# Editing a nanobody against acetolactate synthase

The target is acetolactate synthase from Alphaproteobacteria, possibly a single domain of it.

Target sequence: MSAVFCFSVHSEPSPSALPRVLEVFAHRGYVPERCHARLEGRDGQELAIEVQLGGLDPAEAERLAKRLERIVTVDAVLWTEKKRCLVPSSPS

Starting nanobody, numbered sequentially like the target: QVQLVESGGGSVQAGGSLRLSCAASGNILSFYAMGWFRQGPGKEREGVASIKTDTRYTYYTDSVKGRFTISQDNAKNTIYLQMNSLKPEDTAMYFCAGVREKGIGFLDPERYDYWGRGTQVTVSS

The predicted pose of the binder on its target:
């Protein structure tokens, strides 16, 4: 089994926020397995971006998170590691 | 240490306007965010409006949207709260606050570490 790394990025809803977040991964040669962006909060005043990929270790995940935090519109970055299941799993 | 000093409070009739000022003794860009908070009689302190000092992005509590405007003047190291269409329920002590650390929760009083002494706003019917 391989590890999957899930990044959660909270940002103000700037038109450039999503491209800048994705560029961090692209610059390091990563292709996200999943990327989801949605406006959150009342009146859509927050942007939540979730990026999921494998092929990392925790040290690289932390370096990516620190890079993401330097984006001026980004307020917070969290990441988690989880193991990939052999069959489709239901997130709870 | 940066100090925050509010001014511009006072008494006004409902429907009126006031402009609050918060002057910082140092560079307001040292804060990640600044904001206005208020505490009415018998109530807990609540967020009113806040601004991220670098991007100028703003947050407002629902009850003041469309009536209040927060703004920032870097040259004067000052933030403002323009309060229009004032209602008696806006009566409160108004506080200026700042936080240096990056994060979320921009209308949460517990987010903020630097506080002014407050200025009273009273709106009569």
């Amino acid at each position: 089994m391989s590890a999957v790394f899930c990044f959660s990025v909270h940002s103000e809803p700037s038109p450039s926020a999503l491209p800048r977040v994705l560029e961090v991964f692209a610059h390091r040669g990563y292709v996200p397995e999943r990327c989801h962006a949605r406006l959150e909060g009342r009146d859509g005043q927050e942007l939540a971006i979730e990026v999921q990929l494998g092929g990392l270790d925790p040290a690289e995940a932390e370096r990516l998170a620190k890079r993401l935090e330097r984006i001026v519109t980004v307020d917070a970055v969290l990441w988690t590691e989880k193991k990939r299941c052999l069959v489709p799993s239901s997130p709870s | 240490q940066v100090q925050l000093v509010e001014s511009g409070g006072g008494s006004v009739q409902a429907g009126g306007s006031l402009r609050l000022s918060c002057a910082a003794s140092g560079n307001i860009l040292s804060f990640y965010a600044m904001g206005w908070f208020r505490q009415g009689p018998g109530k807990e302190r609540e967020g009113v409006a806040s601004i991220k000092t670098d991007t100028r992005y703003t947050y407002y509590t629902d009850s003041v949207k469309g009536r209040f405007t927060i703004s920032q003047d870097n040259a004067k190291n000052t933030i403002y709260l323009q309060m229009n269409s004032l209602k008696p329920e806006d009566t409160a002590m108004y506080f200026c606050a700042g936080v240096r650390e990056k994060g979320i929760g921009f209308l949460d009083p517990e987010r903020y570490d630097y506080w002014g002494r407050g200025t009273q706003v009273t709106v009569s019917s």

All structures and outcomes here are computed rather than measured, with each effect resting on a prediction of interface quality.

## Round 1: K52P+Y59G

In the binder's CDR2, K52 forms salt bridges with target E12 and D75 and hydrogen-bonds to the T73 backbone. Y59 grazes target Q45 and D75.

When you put K52P+Y59G into the binder, predicted affinity falls sharply. No reliable pose emerges, so the starting design remains the incumbent, the best so far. Losing the positive charge between two target acids is a plausible cause, though proline and glycine could also disturb the backbone.

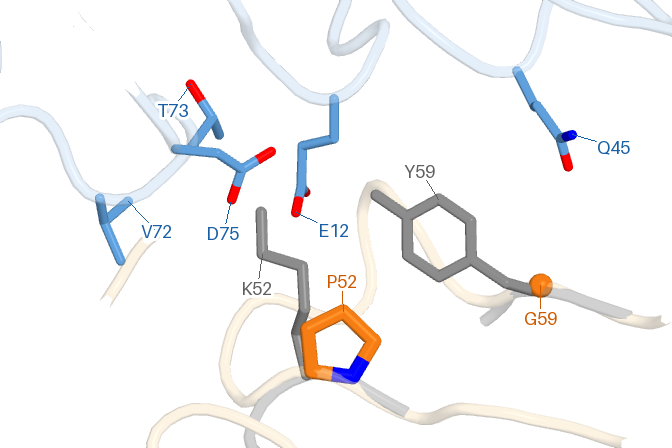
K52P+Y59G laid onto the incumbent's pose near target E12, Q45, T73 and D75, with old side chains gray, new ones orange and target residues blue. Only one of the repeated predictions is pictured each time, with dashes for its possible hydrogen bonds; the description keeps to bonds found in a majority of the models.

## Round 2: D54L+R56G+R100T

The binder's D54, in CDR2, only brushes target V72. R56 in CDR2 and R100 in CDR3 make no lasting target contact.

Given these edits, the binder is predicted to bind better, and this variant becomes the incumbent. L54 packs against target V72, and binder K102 gains a hydrogen bond to the target's I71 backbone, while G56 and T100 make no lasting contact. Leucine probably suits a valine neighbor better than charged aspartate does, but the edits share the credit.

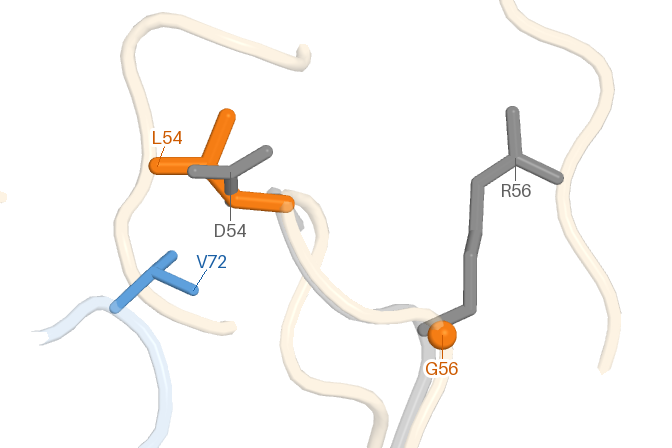
D54L and R56G, shown with target V72.

## Round 3: Y32K+Y57R+K102N

The binder's Y32, in CDR1, hydrogen-bonds to target D75 and the V74 backbone. Y57, in CDR2, rests on target E12 and P13. K102, in CDR3, hydrogen-bonds to the target backbone at E69, I71 and V74.

The predicted outcome is a strongly destabilized complex, so the incumbent stays. K32 loses steady contact, and N102 merely skims target E69 and D75. R57 packs on E12 and bonds to the Q45 backbone, but leaves P13. Binder K52 gains packing on E12 but loses its T73 bond, and Y59 loses its packing on Q45. Asparagine is probably too short to replace lysine's backbone bonds.

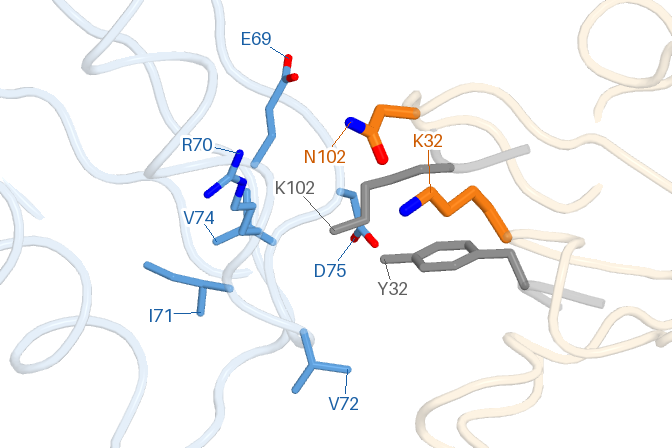
K102N and Y32K beside target E69, I71, V74 and D75.

## Round 4: K52R+Y57T+F106M

Binder K52 bridges target E12 and D75, Y57 covers E12 and P13, and F106, in CDR3, packs against D75.

With these edits, the modelled complex seems far more loosely bound. It has no dependable pose, and the incumbent holds. Arginine preserves the charge at 52, so either charge alone is insufficient there or the loss of the aromatic rings does the damage.

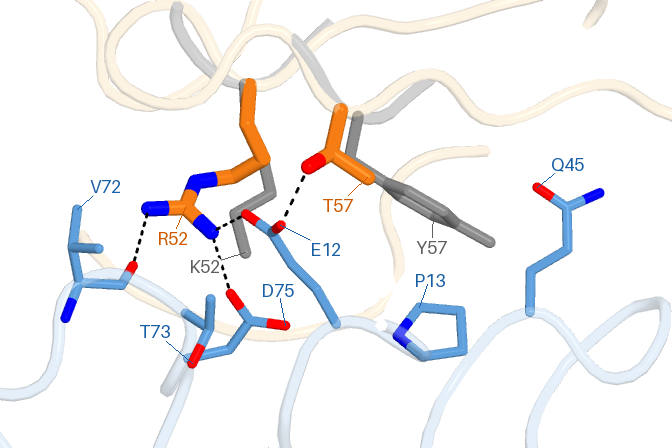
K52R and Y57T near target E12, P13, T73 and D75.

## Round 5: K52F+Y57W+G103L

Alongside K52 at the target's acids and Y57 at E12 and P13, this round changes binder G103 in CDR3, whose backbone hydrogen-bonds to that of target D75.

When you put these edits in, expected affinity drops steeply. The binder cannot be placed with confidence and is set aside. Phenylalanine cannot form salt bridges, and the added bulk at 57 and 103 may crowd the interface.

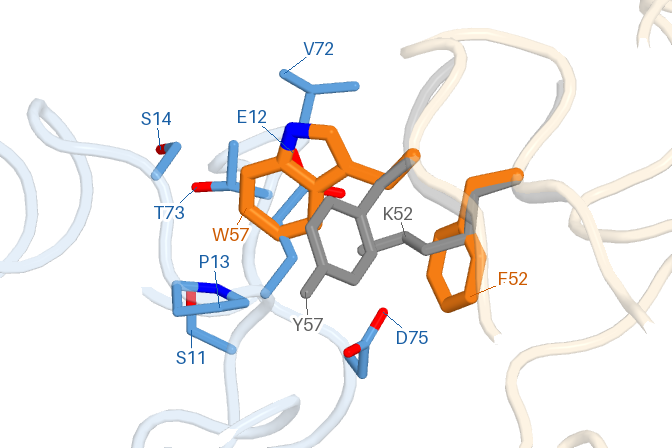
Y57W and K52F overlaid on the incumbent's pose, near target E12, P13, T73 and D75.

## Round 6: Y57V+Y59K

Both binder tyrosines lie against the target, Y57 on E12 and P13 and Y59 on Q45.

Given Y57V+Y59K, the binder is expected to bind much worse. Its pose is uncertain, and the incumbent remains. Binder K52 is unedited here, which suggests that at least one of these tyrosines matters in its own right, perhaps as a broad packing surface.

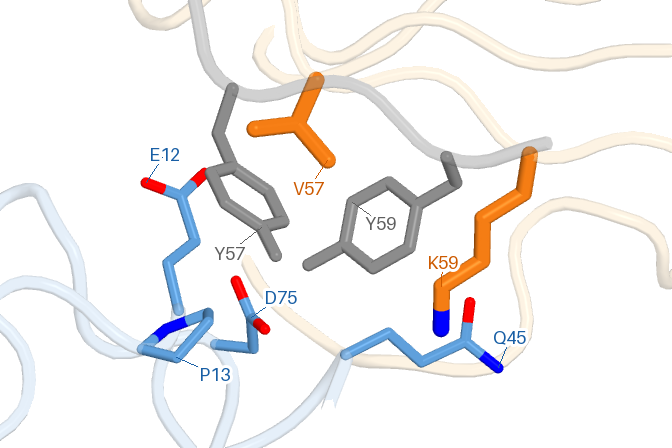
Y57V+Y59K with target E12, P13, Q45 and D75.

## Round 7: K52R+L54R+I104L

Binder K52 pairs with target E12 and D75, and L54 sits on V72. I104, in CDR3, lightly touches target H10, D75 and A76.

The computed outcome is a greatly destabilized complex with no trustworthy pose, so nothing carries forward. Arginine's broad tip may fit poorly at 52, and at 54 it puts charge beside a nonpolar valine. The effect of I104L cannot be separated from these.

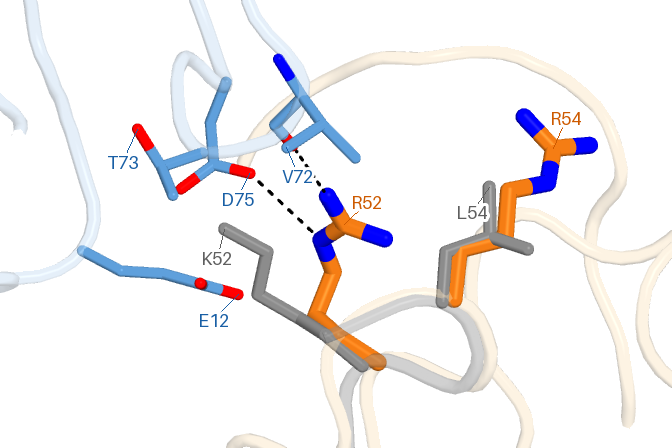
K52R and L54R around target E12, V72, T73 and D75.

## Round 8: Y32L+T58L+Y59W

Binder Y32 hydrogen-bonds to target V74 and D75. In CDR2, T58 grazes target Q45 while Y59 packs against it.

With these edits, the predicted complex seems more loosely bound, and the incumbent stays. L32 and L58 have no stable contact, and W59 only brushes Q45. Poorer packing at 59 may contribute, but the lost Y32 bonds cloud that reading.

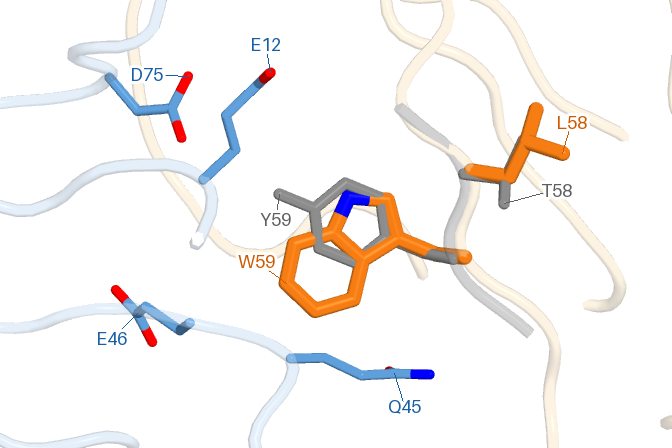
Y59W and T58L near target E12, Q45, E46 and D75.

## Round 9: T55Y+K102F+F106R

The binder's T55, in CDR2, hydrogen-bonds to target E12 and packs on E12 and V72. K102 bonds to the target backbone at E69, I71 and V74, and F106 leans on D75.

When you put these edits in, predicted affinity falls a long way. No convincing pose appears, and the incumbent holds. A phenyl ring cannot donate lysine's hydrogen bonds, and tyrosine may be too large for the space at 55.

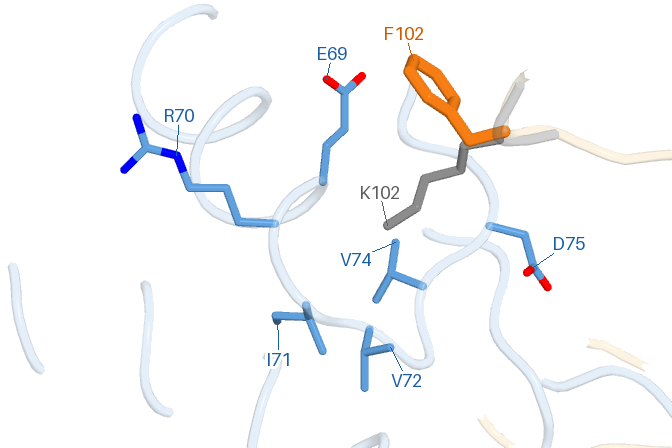
K102F placed on the incumbent's pose beside target E69, I71, V74 and D75.

## Round 10: L54F+Y57I+F106Y

Each edited binder residue provides packing: L54 on target V72, Y57 on E12 and P13, and F106 on D75.

Given these edits, the binder is predicted to bind far worse. It lacks a credible pose and is dropped. All the new side chains can still pack, so shape may matter more than hydrophobicity, with isoleucine a poor substitute for the flat ring at 57.

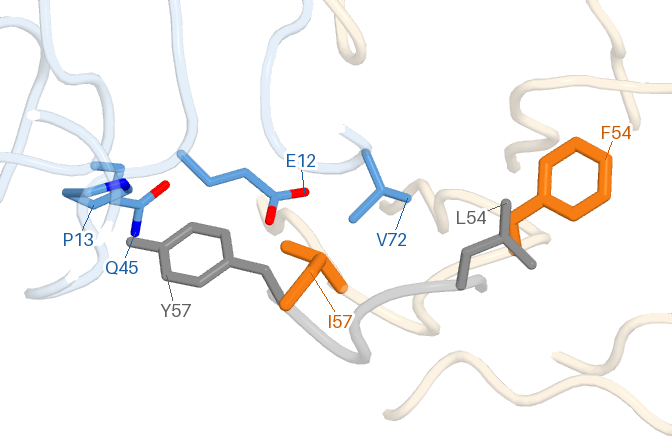
Y57I and L54F with target E12, P13, Q45 and V72.

## Round 11: T55R+Y59S

Binder T55 nestles against target E12 and V72, hydrogen-bonding to E12, and Y59 rests on Q45.

The predicted outcome is severe destabilization, with no settled pose and no change of incumbent. Arginine near a glutamate sounds attractive, but like tyrosine it may outgrow this site. Serine also gives up the ring at 59.

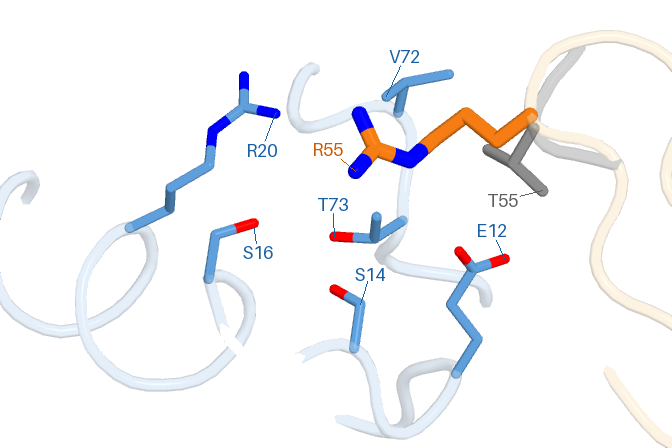
T55R superposed on the incumbent's pose near target E12, V72 and T73.

## Round 12: K52Y+T58Y+K102R

Binder K52 engages target E12, D75 and T73, T58 skims Q45, and K102 reaches the backbone of E69, I71 and V74.

With these edits, the computed complex seems much more loosely bound. The pose is unreliable, and the incumbent stays. Tyrosine removes the charge at 52, while arginine may not fit where lysine's compact tip meets the backbone carbonyls.

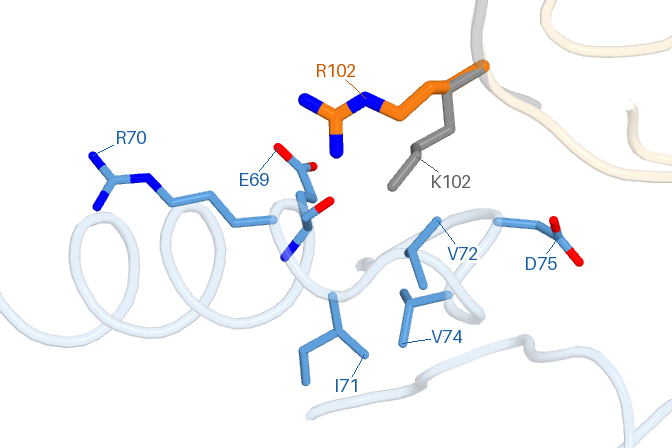
K102R laid onto the incumbent's pose beside target E69, I71 and V74.

## Round 13: S30D+E101K+F106H

The binder's S30 in CDR1 and E101 in CDR3 have no steady target contact. F106 packs against target D75.

When you put these edits in, predicted affinity rises, making this variant the incumbent. H106 keeps the packing and adds a hydrogen bond to D75, and binder I104 now packs on target H10. A small polar ring plausibly suits the aspartate. D30 and K101 make no lasting contact, though indirect effects remain possible.

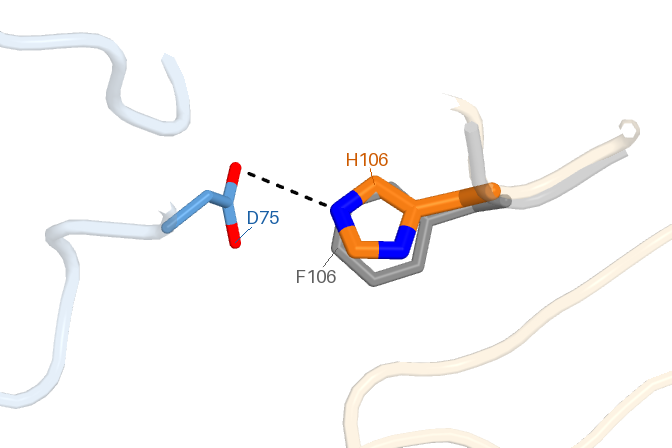
F106H beside target D75.

## Round 14: Y32F+K102Y+L107D

Binder Y32 hydrogen-bonds to target V74 and D75 and now also packs on D75. K102 holds the backbone at E69, I71 and V74, and L107, in CDR3, grazes target R42.

Given these edits, the binder is expected to bind much worse. No firm pose results, and the incumbent remains. Losing the lysine is a reasonable suspect, since each replacement at 102 has accompanied a large predicted loss.

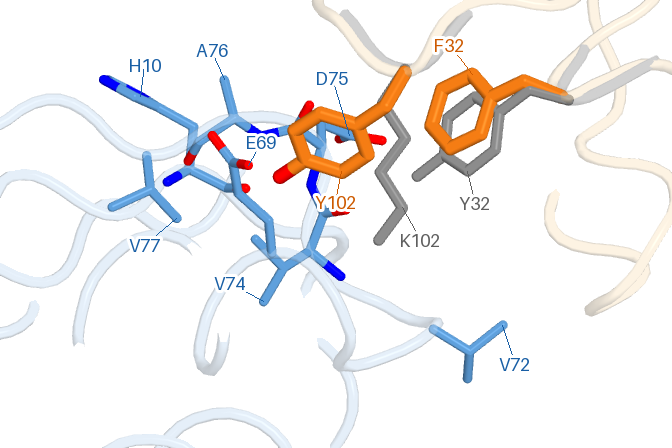
K102Y and Y32F overlaid on the incumbent's pose near target E69, V74 and D75.

## Round 15: Y32M+L54I

Binder Y32 bonds to target V74 and D75, and L54 packs on V72.

The predicted outcome is an essentially unchanged complex, so the incumbent is kept. I54 still packs on V72, and the binder's framework residue D62 gains packing on target R42. M32 makes no lasting contact, which suggests that tyrosine's hydrogen bonds are dispensable in this design.

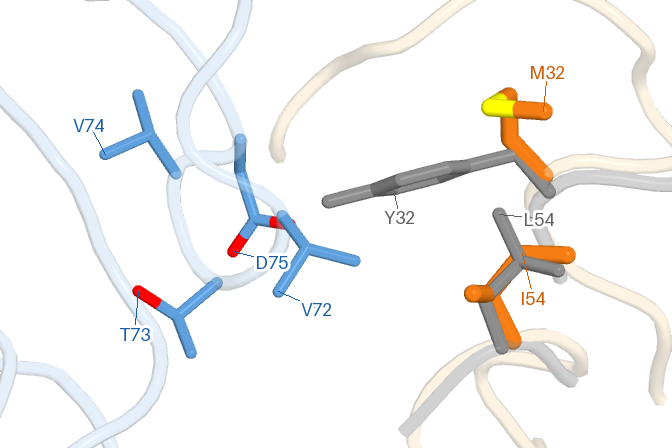
Y32M+L54I with target V72, T73, V74 and D75.

## Round 16: Y32N+I104L

Binder Y32 still contacts target V74 and D75, while I104 packs on H10.

With Y32N+I104L, the modelled complex seems more tightly bound, and this variant becomes the incumbent. N32 has no steady contact, but L104 packs on both H10 and A76. Leucine's different branching may fit this patch better, although neither edit is tested alone. Its presence here also suggests that the arginines caused the loss in round 7.

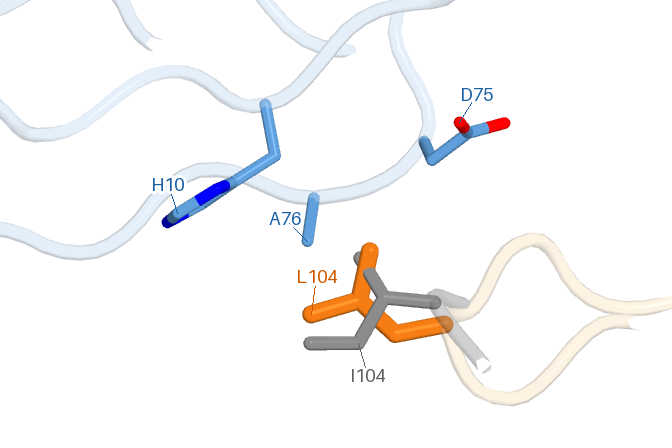
I104L beside target H10, D75 and A76.

## The best design

The design from round 16 is the best overall. It carries S30D+Y32N+D54L+R56G+R100T+E101K+I104L+F106H and is predicted to bind far better than the start, with a confidently modelled interface.

Final sequence: QVQLVESGGGSVQAGGSLRLSCAASGNILDFNAMGWFRQGPGKEREGVASIKTLTGYTYYTDSVKGRFTISQDNAKNTIYLQMNSLKPEDTAMYFCAGVTKKGLGHLDPERYDYWGRGTQVTVSS

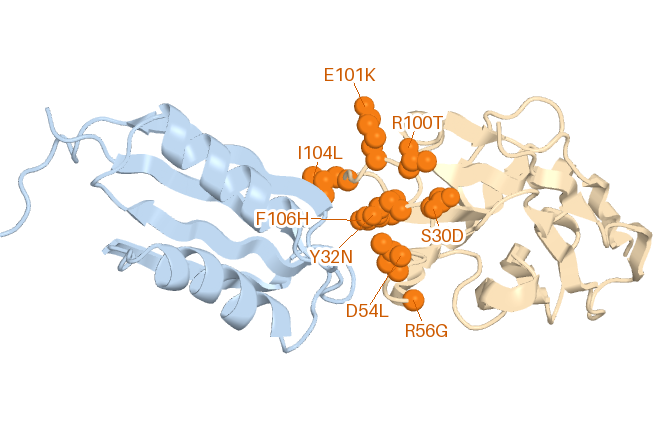
The whole final complex, with the target pale blue, the binder pale orange and side chains that differ from the start as orange spheres.

## What this target wants

The predictions favor lysine at binder position 52, between target E12 and D75, and at 102, against the backbone of E69, I71 and V74. Around them, they favor small, hydrogen-bonding T55 at target E12, the rings of Y57 on E12 and P13 and of Y59 on Q45, and G103 pairing with the D75 backbone. Binder D62 and K65 add salt bridges to target R42 and D43, though neither is tested.

The predicted gains come with an aliphatic side chain at 54 against target V72, leucine at 104 against H10 and A76, and histidine at 106 bonding to D75. Position 32 need not touch the target.

The predictions argue against replacing either central lysine, even with arginine, enlarging 55, or exchanging the tyrosines at 57 and 59. Because every round combines edits, these preferences remain inferences about individual positions.